The starting design is a 115-residue nanobody modelled against Csm2, a bacterial protein of the CRISPR Cms system. Every structure and binding effect described here is a computed prediction, not a measurement.

Target: MTGNALSLNKQANELGQYFAQGGERDRLSSSQIRNVLDKLQRMKSFDLTKLQLLRPLLAYAAGRHGGKVKELQKISDQAIQMVQNDQHFVNFKNFFEAIVAYHRYHGGK

Starting nanobody: QVQLQESGGGLVQAGGSLRLSCAVSGIYVMFATTYWYRQAPGKQRELVAIIRINGRIKYADSAKGRFTISRDNTKNTVYLQMDNLKPEDTAVYYCNARFLFGQYWGQGTQVTVSS

The two are predicted to dock like this:
């Protein structure tokens, strides 16, 4: 699905830029979501149970850190609910990882 | 369930103005790319305006200087303000939103500009 991949990449770049903006207290730090990122990166294929378990981890990170972590939690929670098959999972995993990568590209820490 | 509902269309005299609304539920417009398209009878659907996640805006040449796209994140709604309307602007106007691997369309709202 070439059109989806191009669209997801562009969306991730724009979100990464948004998350890198603001003062140090407002901007996203990758350390705030490290646990979720690590768990996601270790998933090799679609696993509904493991994917659903990321949702409370995101909520915990959002509750603990506030700020833009809450917005990332909202986006990611909606995205996880849209994942219904292996292709959707690959797209979601790539999307989340791309947001983090573009966050760094745009000057985030 | 993602739903997009356009409103604000109608009959207006040339030179007049209309504001179209696209009310969105099920996704956040702040984190989606939203498009306005239009389609006149017998013609292909054409892009009118885009508002991107980062707030960057683009207009089709036919809309520049006359139309303004905007969004209200509090109401989860995207608008198209259309000024100095011309008979050529007569069409069904559609909003379209793209979030993740989904693309969503409204049912459209008719705009008719009389001379």
């Amino acid at each position: 699905m070439t059109g989806n991949a191009l669209s997801l990449n562009k969306q991730a770049n724009e979100l990464g830029q948004y998350f890198a903006q603001g003062g140090e207290r407002d901007r996203l730090s990758s350390s705030q979501i490290r646990n979720v990122l690590d768990k996601l990166q270790r998933m090799k294929s679609f696993d509904l149970t493991k994917l659903q378990l990321l949702r409370p981890l995101l909520a915990y990170a959002a509750g603990r850190h506030g700020g833009k972590v809450k917005e990332l939690q909202k986006i990611s929670d909606q995205a996880i609910q849209m994942v219904q098959n292996d292709q959707h999972f690959v797209n979601f995993k790539n999307f989340f990882e791309a947001i983090v990568a573009y966050h760094r590209y745009h000057g985030g820490k | 369930q993602v739903q997009l509902q356009e409103s604000g269309g109608g009959l207006v005299q040339a030179g007049g103005s209309l504001r179209l609304s696209c009310a969105v539920s099920g996704i956040y417009v702040m984190f989606a790319t939203t498009y306005w398209y239009r389609q006149a009878p017998g013609k292909q659907r054409e892009l009118v305006a885009i508002i991107r996640i980062n707030g960057r805006i683009k207009y089709a040449d036919s809309a520049k200087g006359r139309f303004t796209i905007s969004r209200d994140n509090t109401k989860n709604t995207v608008y198209l303000q259309m000024d100095n309307l011309k008979p050529e602007d007569t069409a069904v106007y559609y909003c379209n939103a793209r979030f993740l691997f989904g693309q969503y369309w409204g049912q459209g709202t008719q705009v008719t500009v009389s001379s």

Residues are numbered sequentially along each chain, not by an antibody scheme. The nanobody sets all three CDR loops against a largely helical face of Csm2. In CDR1, Tyr28 lies on target Lys74 and Gln78, and Phe31 on Leu15, Glu71 and Ile75. In CDR2, Arg52 forms a salt bridge with target Glu14, beside binder Ile53 and Asn54. In CDR3, Phe99, Leu100 and Phe101 gather around target Met82.

Mutations are always in the nanobody, and the residues they contact are the target's. Each mutant is compared with its parent, the best design so far.

## Mutant 1: Tyr28

Problem: Relative to the parent, would p.Tyr28His be expected to raise or lower binding?

Solution: Lower it, most likely. Tyrosine rests on target Lys74 and Gln78, whereas histidine keeps only Lys74. The smaller ring seems unable to span both side chains.

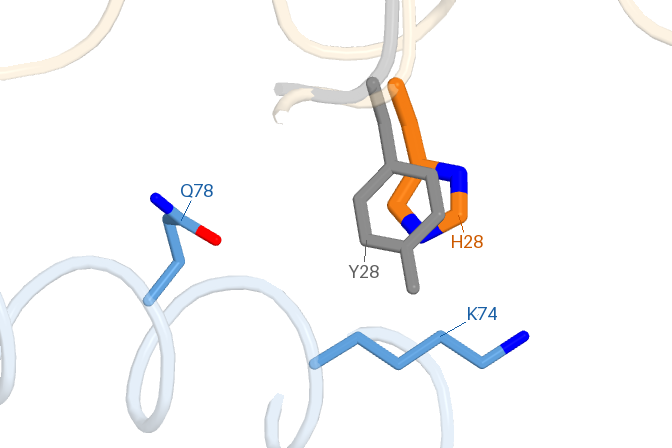
p.Tyr28His beside Lys74 and Gln78, with the old side chain gray, the new one orange and target residues blue. In every panel, a dashed line is a polar contact in that particular model; a bond that most other predictions lack is treated as absent in the text.

## Mutant 2: Phe101

Problem: What is the predicted binding consequence of p.Phe101Ser?

Solution: Reduced binding. Phenylalanine covers target Met82, Val83, His88 and Asn91, while the serine mutant cannot be placed reliably. A small hydroxyl side chain probably leaves too much of this patch uncovered.

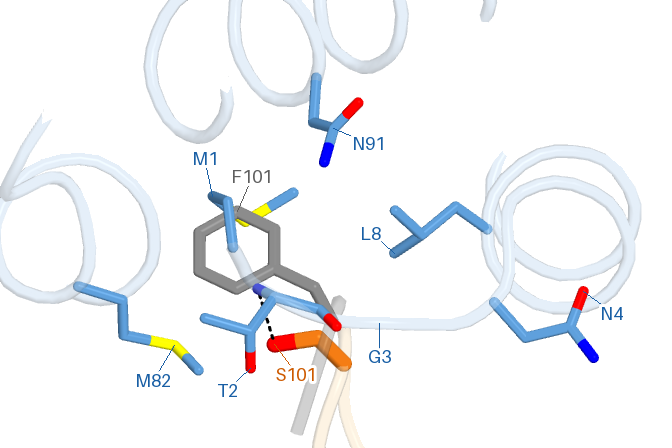
p.Phe101Ser with target residues including Leu8, Met82 and Asn91.

## Mutant 3: Asn54

Problem: Is predicted binding stronger or weaker with p.Asn54Thr?

Solution: Neither; about equal. Both small polar side chains lean on target Glu14, so little changes in CDR2. The parent keeps asparagine.

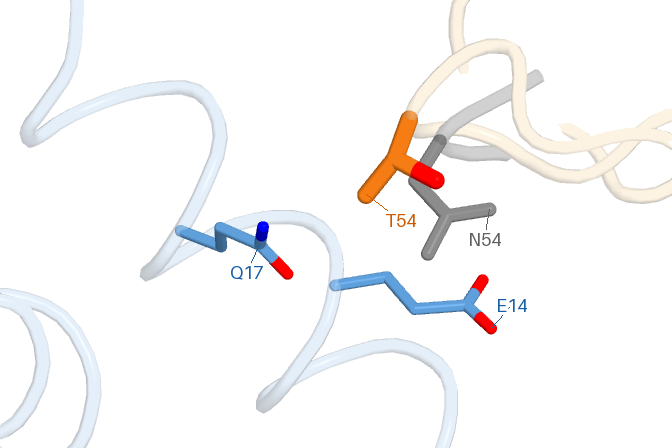
p.Asn54Thr with target Glu14 and Gln17.

## Mutant 4: Arg98

Problem: For computed binding, is p.Arg98Glu better, worse or a tie?

Solution: Better. In CDR3, arginine only grazes target Ser7 and Gln11, whereas glutamate forms a hydrogen bond with Ser7. A carboxylate is a good acceptor for a serine hydroxyl, which may explain the gain, though the charge reversal could also matter. This mutant becomes the parent.

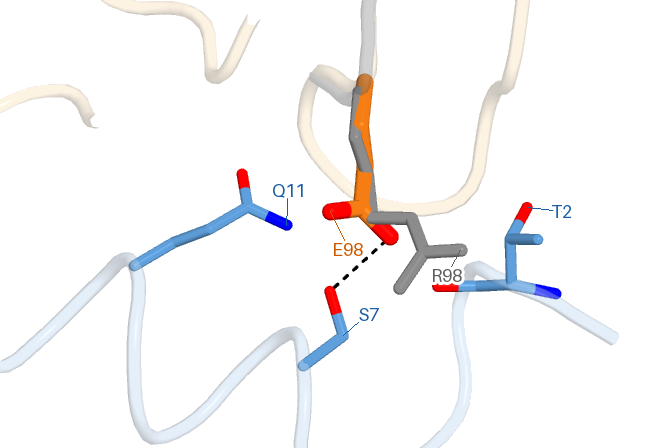
p.Arg98Glu with target Thr2, Ser7 and Gln11.

## Mutant 5: Ile53

Problem: Would you expect p.Ile53His to help the nanobody engage Csm2?

Solution: No, it should hinder engagement greatly. Isoleucine nestles against target Gln11, Glu14 and Leu15; with histidine, the model finds no dependable arrangement. A flat, polar ring may be a poor substitute for branched hydrocarbon beside Leu15.

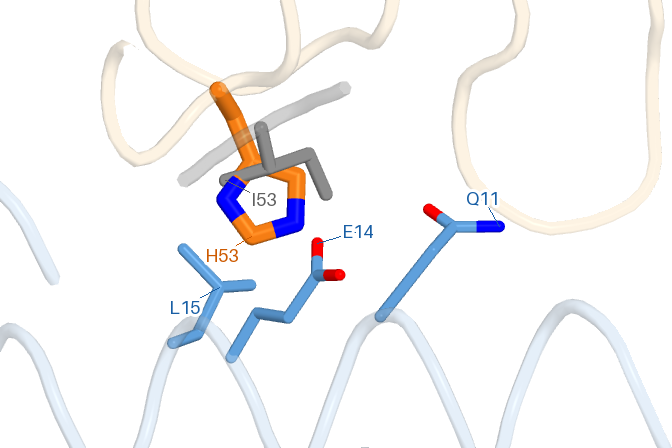
p.Ile53His with target Gln11, Glu14 and Leu15.

## Mutant 6: Phe99

Problem: Suppose p.Phe99Arg were present. Would the nanobody be a poorer binder?

Solution: Yes, a far poorer one by prediction. Phenylalanine lies across target Ile75, Gln78, Ala79 and Met82, and the arginine mutant's position is uncertain. This mostly nonpolar stretch offers little to compensate for burying a charge.

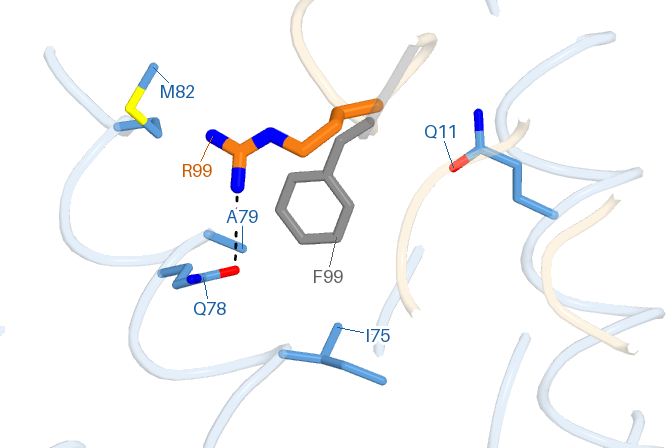
p.Phe99Arg with target Gln11, Ile75, Gln78, Ala79 and Met82.

## Mutant 7: Phe31

Problem: Should p.Phe31Trp raise or lower predicted binding?

Solution: Lower it, most likely. Tryptophan retains target Glu71 and Ile75 but trades Leu15 for Lys74. The larger ring may fit less well between the helices, and a new contact from binder Phe101 to target Leu8 does not make up the difference.

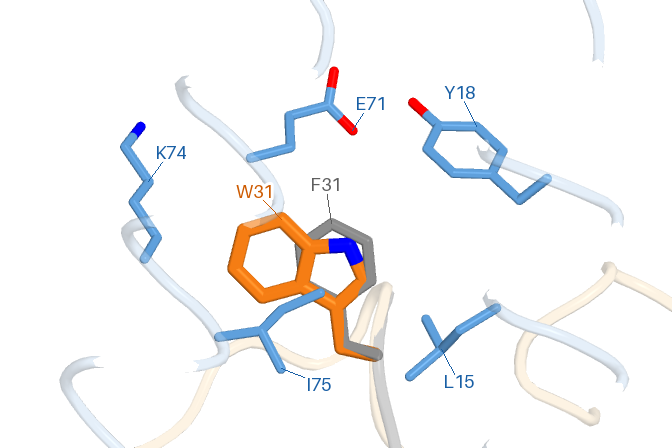
p.Phe31Trp with target Leu15, Tyr18, Glu71, Lys74 and Ile75.

## Mutant 8: Phe101

Problem: How would you summarise the modelled effect of p.Phe101Trp?

Solution: Enhanced binding. Tryptophan keeps target Met82, Val83, His88 and Asn91, adds Leu8 and Phe92, and hydrogen-bonds to the Met82 backbone. This patch apparently has room for a broader ring, and indole brings an NH donor that phenylalanine lacks. Trp101 joins Glu98 in the parent.

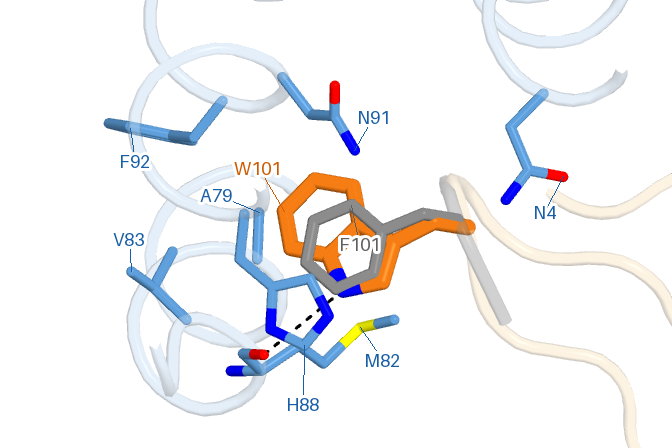
p.Phe101Trp with target residues including Met82, Val83, His88, Asn91 and Phe92.

## Mutant 9: Ile53

Problem: In the present parent, does p.Ile53His make predicted binding stronger or weaker?

Solution: Much weaker, again. This time histidine settles against target Glu14 and Leu15, hydrogen-bonding to Glu14, but it gives up Gln11. Binder Met30 also leaves target Tyr18, and binder Arg52 stops packing against Lys10 and Glu14. The hydrogen bond seems poor payment for unsettling the neighbours.

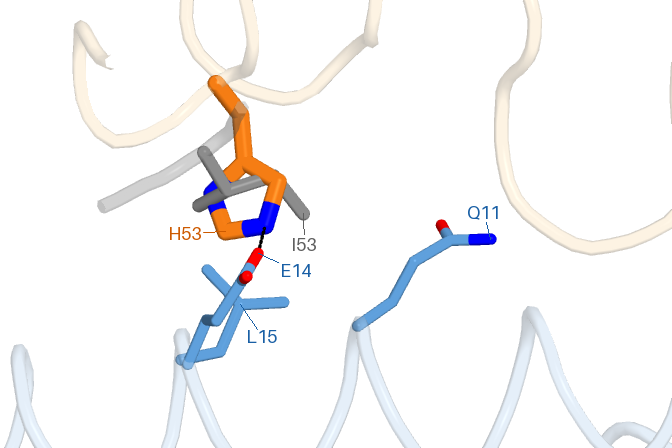
p.Ile53His in the Trp101 parent, with target Gln11, Glu14 and Leu15.

## Mutant 10: Leu100

Problem: Which label fits the prediction for p.Leu100Glu: better, worse or tie?

Solution: Worse, by a wide margin. Leucine sits among target Ala79, Met82 and Phe95. Glutamate preserves the backbone hydrogen bond to Gln11 but loses Met82, and holding a carboxylate against Ala79 and Phe95 probably costs it favorable contact with water.

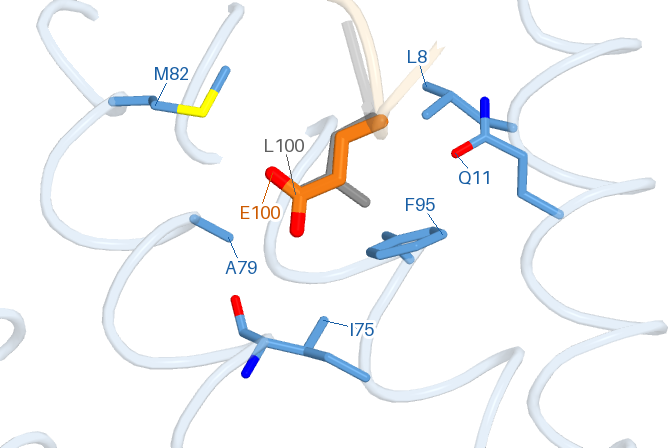
p.Leu100Glu with target residues including Gln11, Ala79, Met82 and Phe95.

## Mutant 11: Met30

Problem: Is p.Met30Phe expected to help engagement?

Solution: No, engagement seems unaffected. Either side chain rests on target Tyr18, so this CDR1 contact appears to tolerate both a flexible nonpolar chain and a ring. Methionine stays.

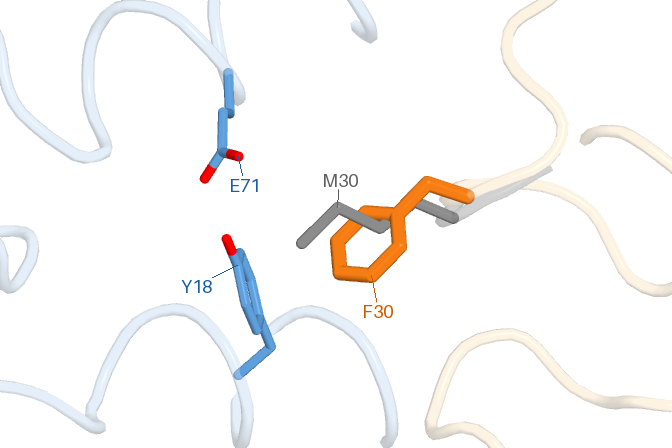
p.Met30Phe with target Tyr18 and Glu71.

## Mutant 12: Leu100

Problem: Would p.Leu100Val make a poorer binder in the model?

Solution: Yes, a much poorer one. Valine keeps target Gln11 and Phe95 but exchanges Ala79 and Met82 for Met1, Gly3 and Leu8. Binder Phe99 loses Ile75, Gln78 and Met82, despite new contacts for binder Tyr28, Met30 and Trp101. The loop seems to shift toward the target's N-terminus, suggesting that leucine's length and shape matter as well as its hydrophobicity.

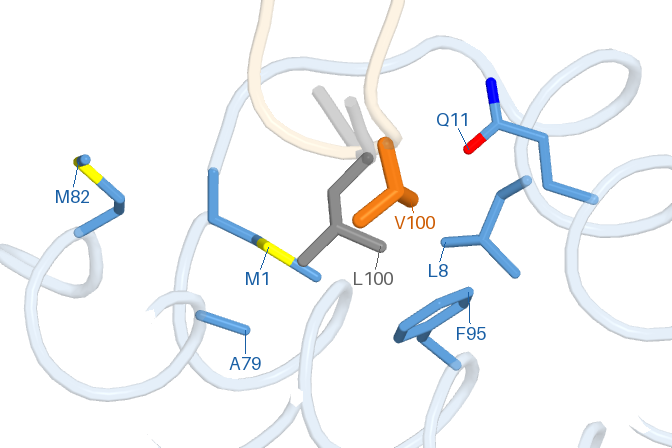
p.Leu100Val with target residues including Met1, Leu8, Ala79, Met82 and Phe95.

## Mutant 13: Gly102

Problem: Which way would p.Gly102Leu be expected to move binding, up or down?

Solution: Down, most likely. Glycine in CDR3 just brushes target Met82. Leucine makes fuller contact, but binder Leu100 loses its own hold on Met82. The added side chain may compete with its neighbour, or the loop may need glycine's flexibility.

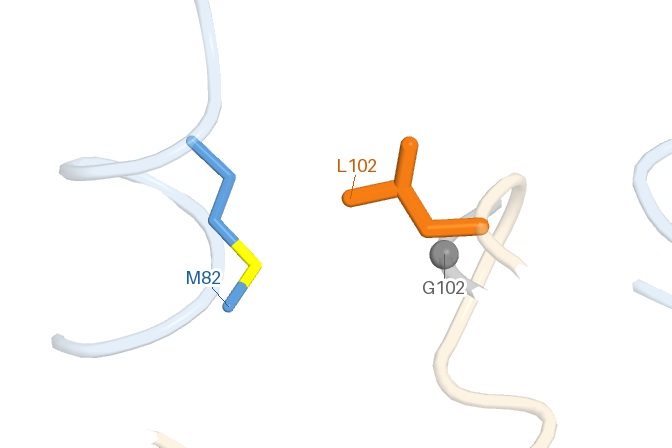
p.Gly102Leu with target Met82.

## Mutant 14: Ile27

Problem: What binding consequence is computed for p.Ile27Thr?

Solution: Sharply reduced binding. Isoleucine hardly meets target Gln78, yet the threonine mutant has no trustworthy placement. So faint a contact does not explain the loss; perhaps isoleucine supports the shape of CDR1.

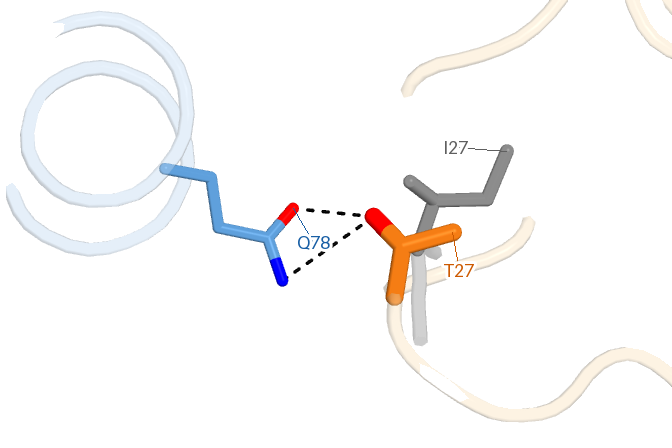
p.Ile27Thr with target Gln78.

## Mutant 15: Phe99

Problem: Which word suits the predicted binding of p.Phe99His, stronger or weaker?

Solution: Weaker, and greatly so. Phenylalanine covers target Ile75, Gln78 and Met82, but with histidine the complex is no longer modelled with confidence. Together with the arginine result, this suggests the site needs a nonpolar side chain, and a ring alone is not enough.

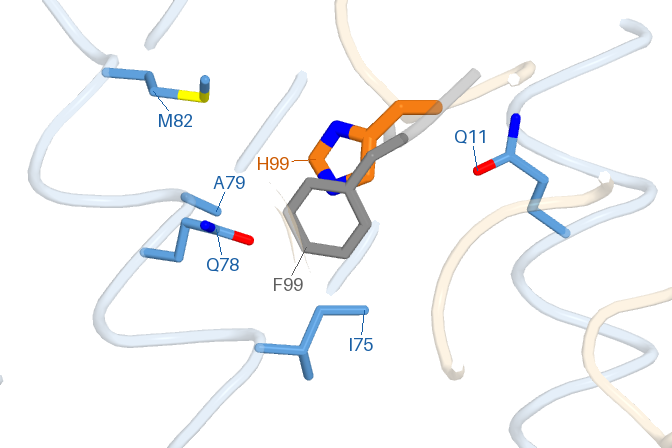
p.Phe99His with target Gln11, Ile75, Gln78, Ala79 and Met82.

## Mutant 16: Phe31

Problem: Does the model rate p.Phe31Met better, worse or tied?

Solution: Far worse. Methionine keeps the parent's contacts with target Leu15, Tyr18, Glu71 and Ile75, and even adds Phe19, so the contacts do not account for the drop. Since tryptophan also falls short, phenylalanine's particular size and rigidity may be what fits.

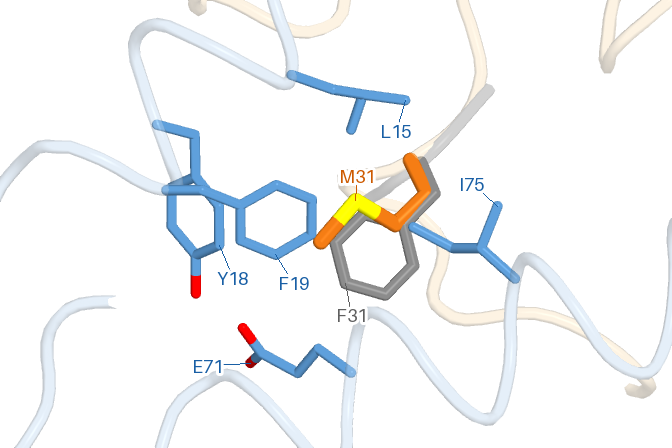
p.Phe31Met with target Leu15, Tyr18, Phe19, Glu71 and Ile75.

## Mutant 17: Trp101

Problem: Would you expect p.Trp101Asp to improve the hold on Csm2?

Solution: No, it should weaken it severely. Aspartate abandons tryptophan's whole patch, touching target Met1 and hydrogen-bonding to Thr2 and Gly3 instead. Binder Arg52 also stops packing on target Lys10. As serine suggested, a small polar residue seems unable to replace a broad aromatic surface here.

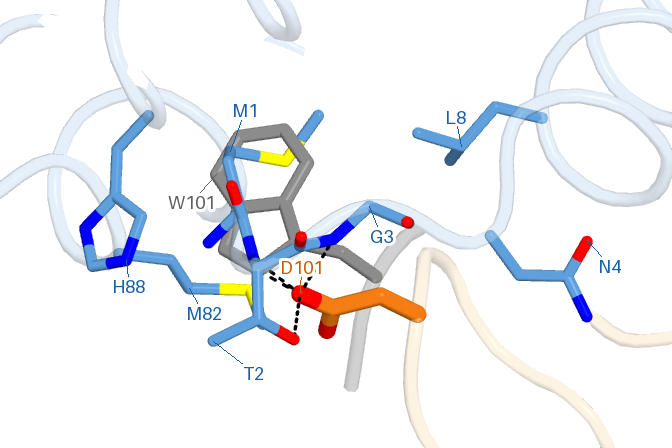
p.Trp101Asp with target residues including Met1, Thr2, Gly3, Met82 and His88.

## Mutant 18: Asn54

Problem: Suppose the parent carried p.Asn54Leu. Would it be a poorer binder?

Solution: No, a better one by prediction. Asparagine touches only target Glu14, whereas leucine also reaches Gln17 and Tyr18, and binder Trp101 picks up target Ala79. Leucine's nonpolar reach probably covers helix surface that asparagine and threonine miss. This mutant becomes the parent.

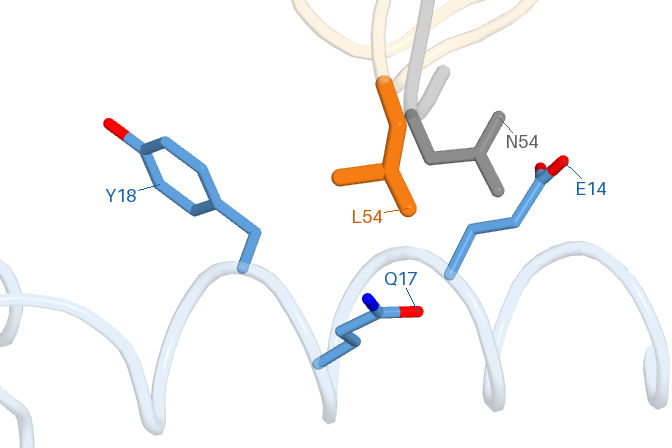
p.Asn54Leu with target Glu14, Gln17 and Tyr18.

## Mutant 19: Ile53

Problem: Would p.Ile53Arg be expected to raise or lower binding?

Solution: Lower it steeply, most likely. Arginine keeps target Gln11 and forms a salt bridge with Glu14, but loses Leu15. Binder Arg52 and Leu54 also lose packing on target Lys10 and Gln17, respectively. As with histidine, a polar bond to Glu14 apparently cannot replace isoleucine's compact fit.

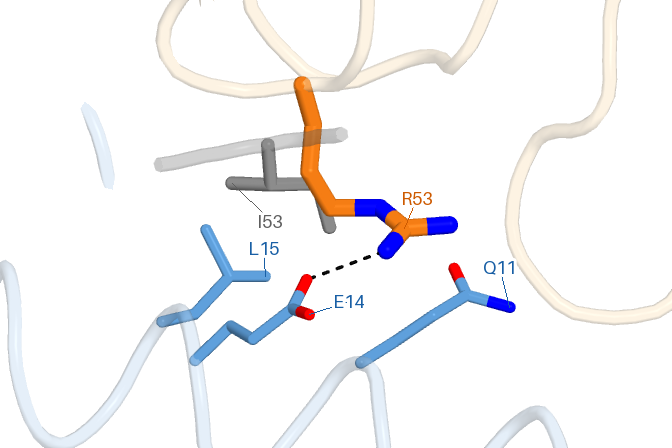
p.Ile53Arg with target Gln11, Glu14 and Leu15.

## The resulting design

The best design is p.Asn54Leu + p.Arg98Glu + p.Phe101Trp. Its interface is modelled with confidence, and its predicted binding is far better than the starting nanobody's.

Final nanobody: QVQLQESGGGLVQAGGSLRLSCAVSGIYVMFATTYWYRQAPGKQRELVAIIRILGRIKYADSAKGRFTISRDNTKNTVYLQMDNLKPEDTAVYYCNAEFLWGQYWGQGTQVTVSS

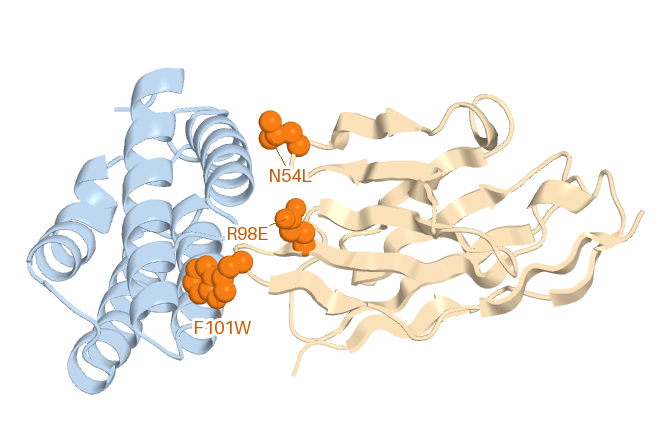
The whole final complex, with Csm2 pale blue, the nanobody pale orange and the mutated side chains as orange spheres.

## What Csm2 wants from a binder

The predictions favor a nonpolar CDR3 core around target Met82: phenylalanine at binder position 99, leucine at 100 and tryptophan at 101. Glutamate at 98 supplies an acceptor for target Ser7, and glycine is preferred to leucine at 102.

Along the target helix from Gln11 to Tyr18, they favor aliphatic side chains, isoleucine at binder position 53 and leucine at 54, beside the salt bridge from binder Arg52 to target Glu14. In CDR1, they favor keeping Ile27, Tyr28 and Phe31, while position 30 accepts methionine or phenylalanine.

They disfavor polar or charged replacements at binder positions 53 and 99 to 101, even those that gain a hydrogen bond or salt bridge. They also disfavor nonpolar side chains of a different shape at 31 and 100, and added contacts that come at a neighbour's expense.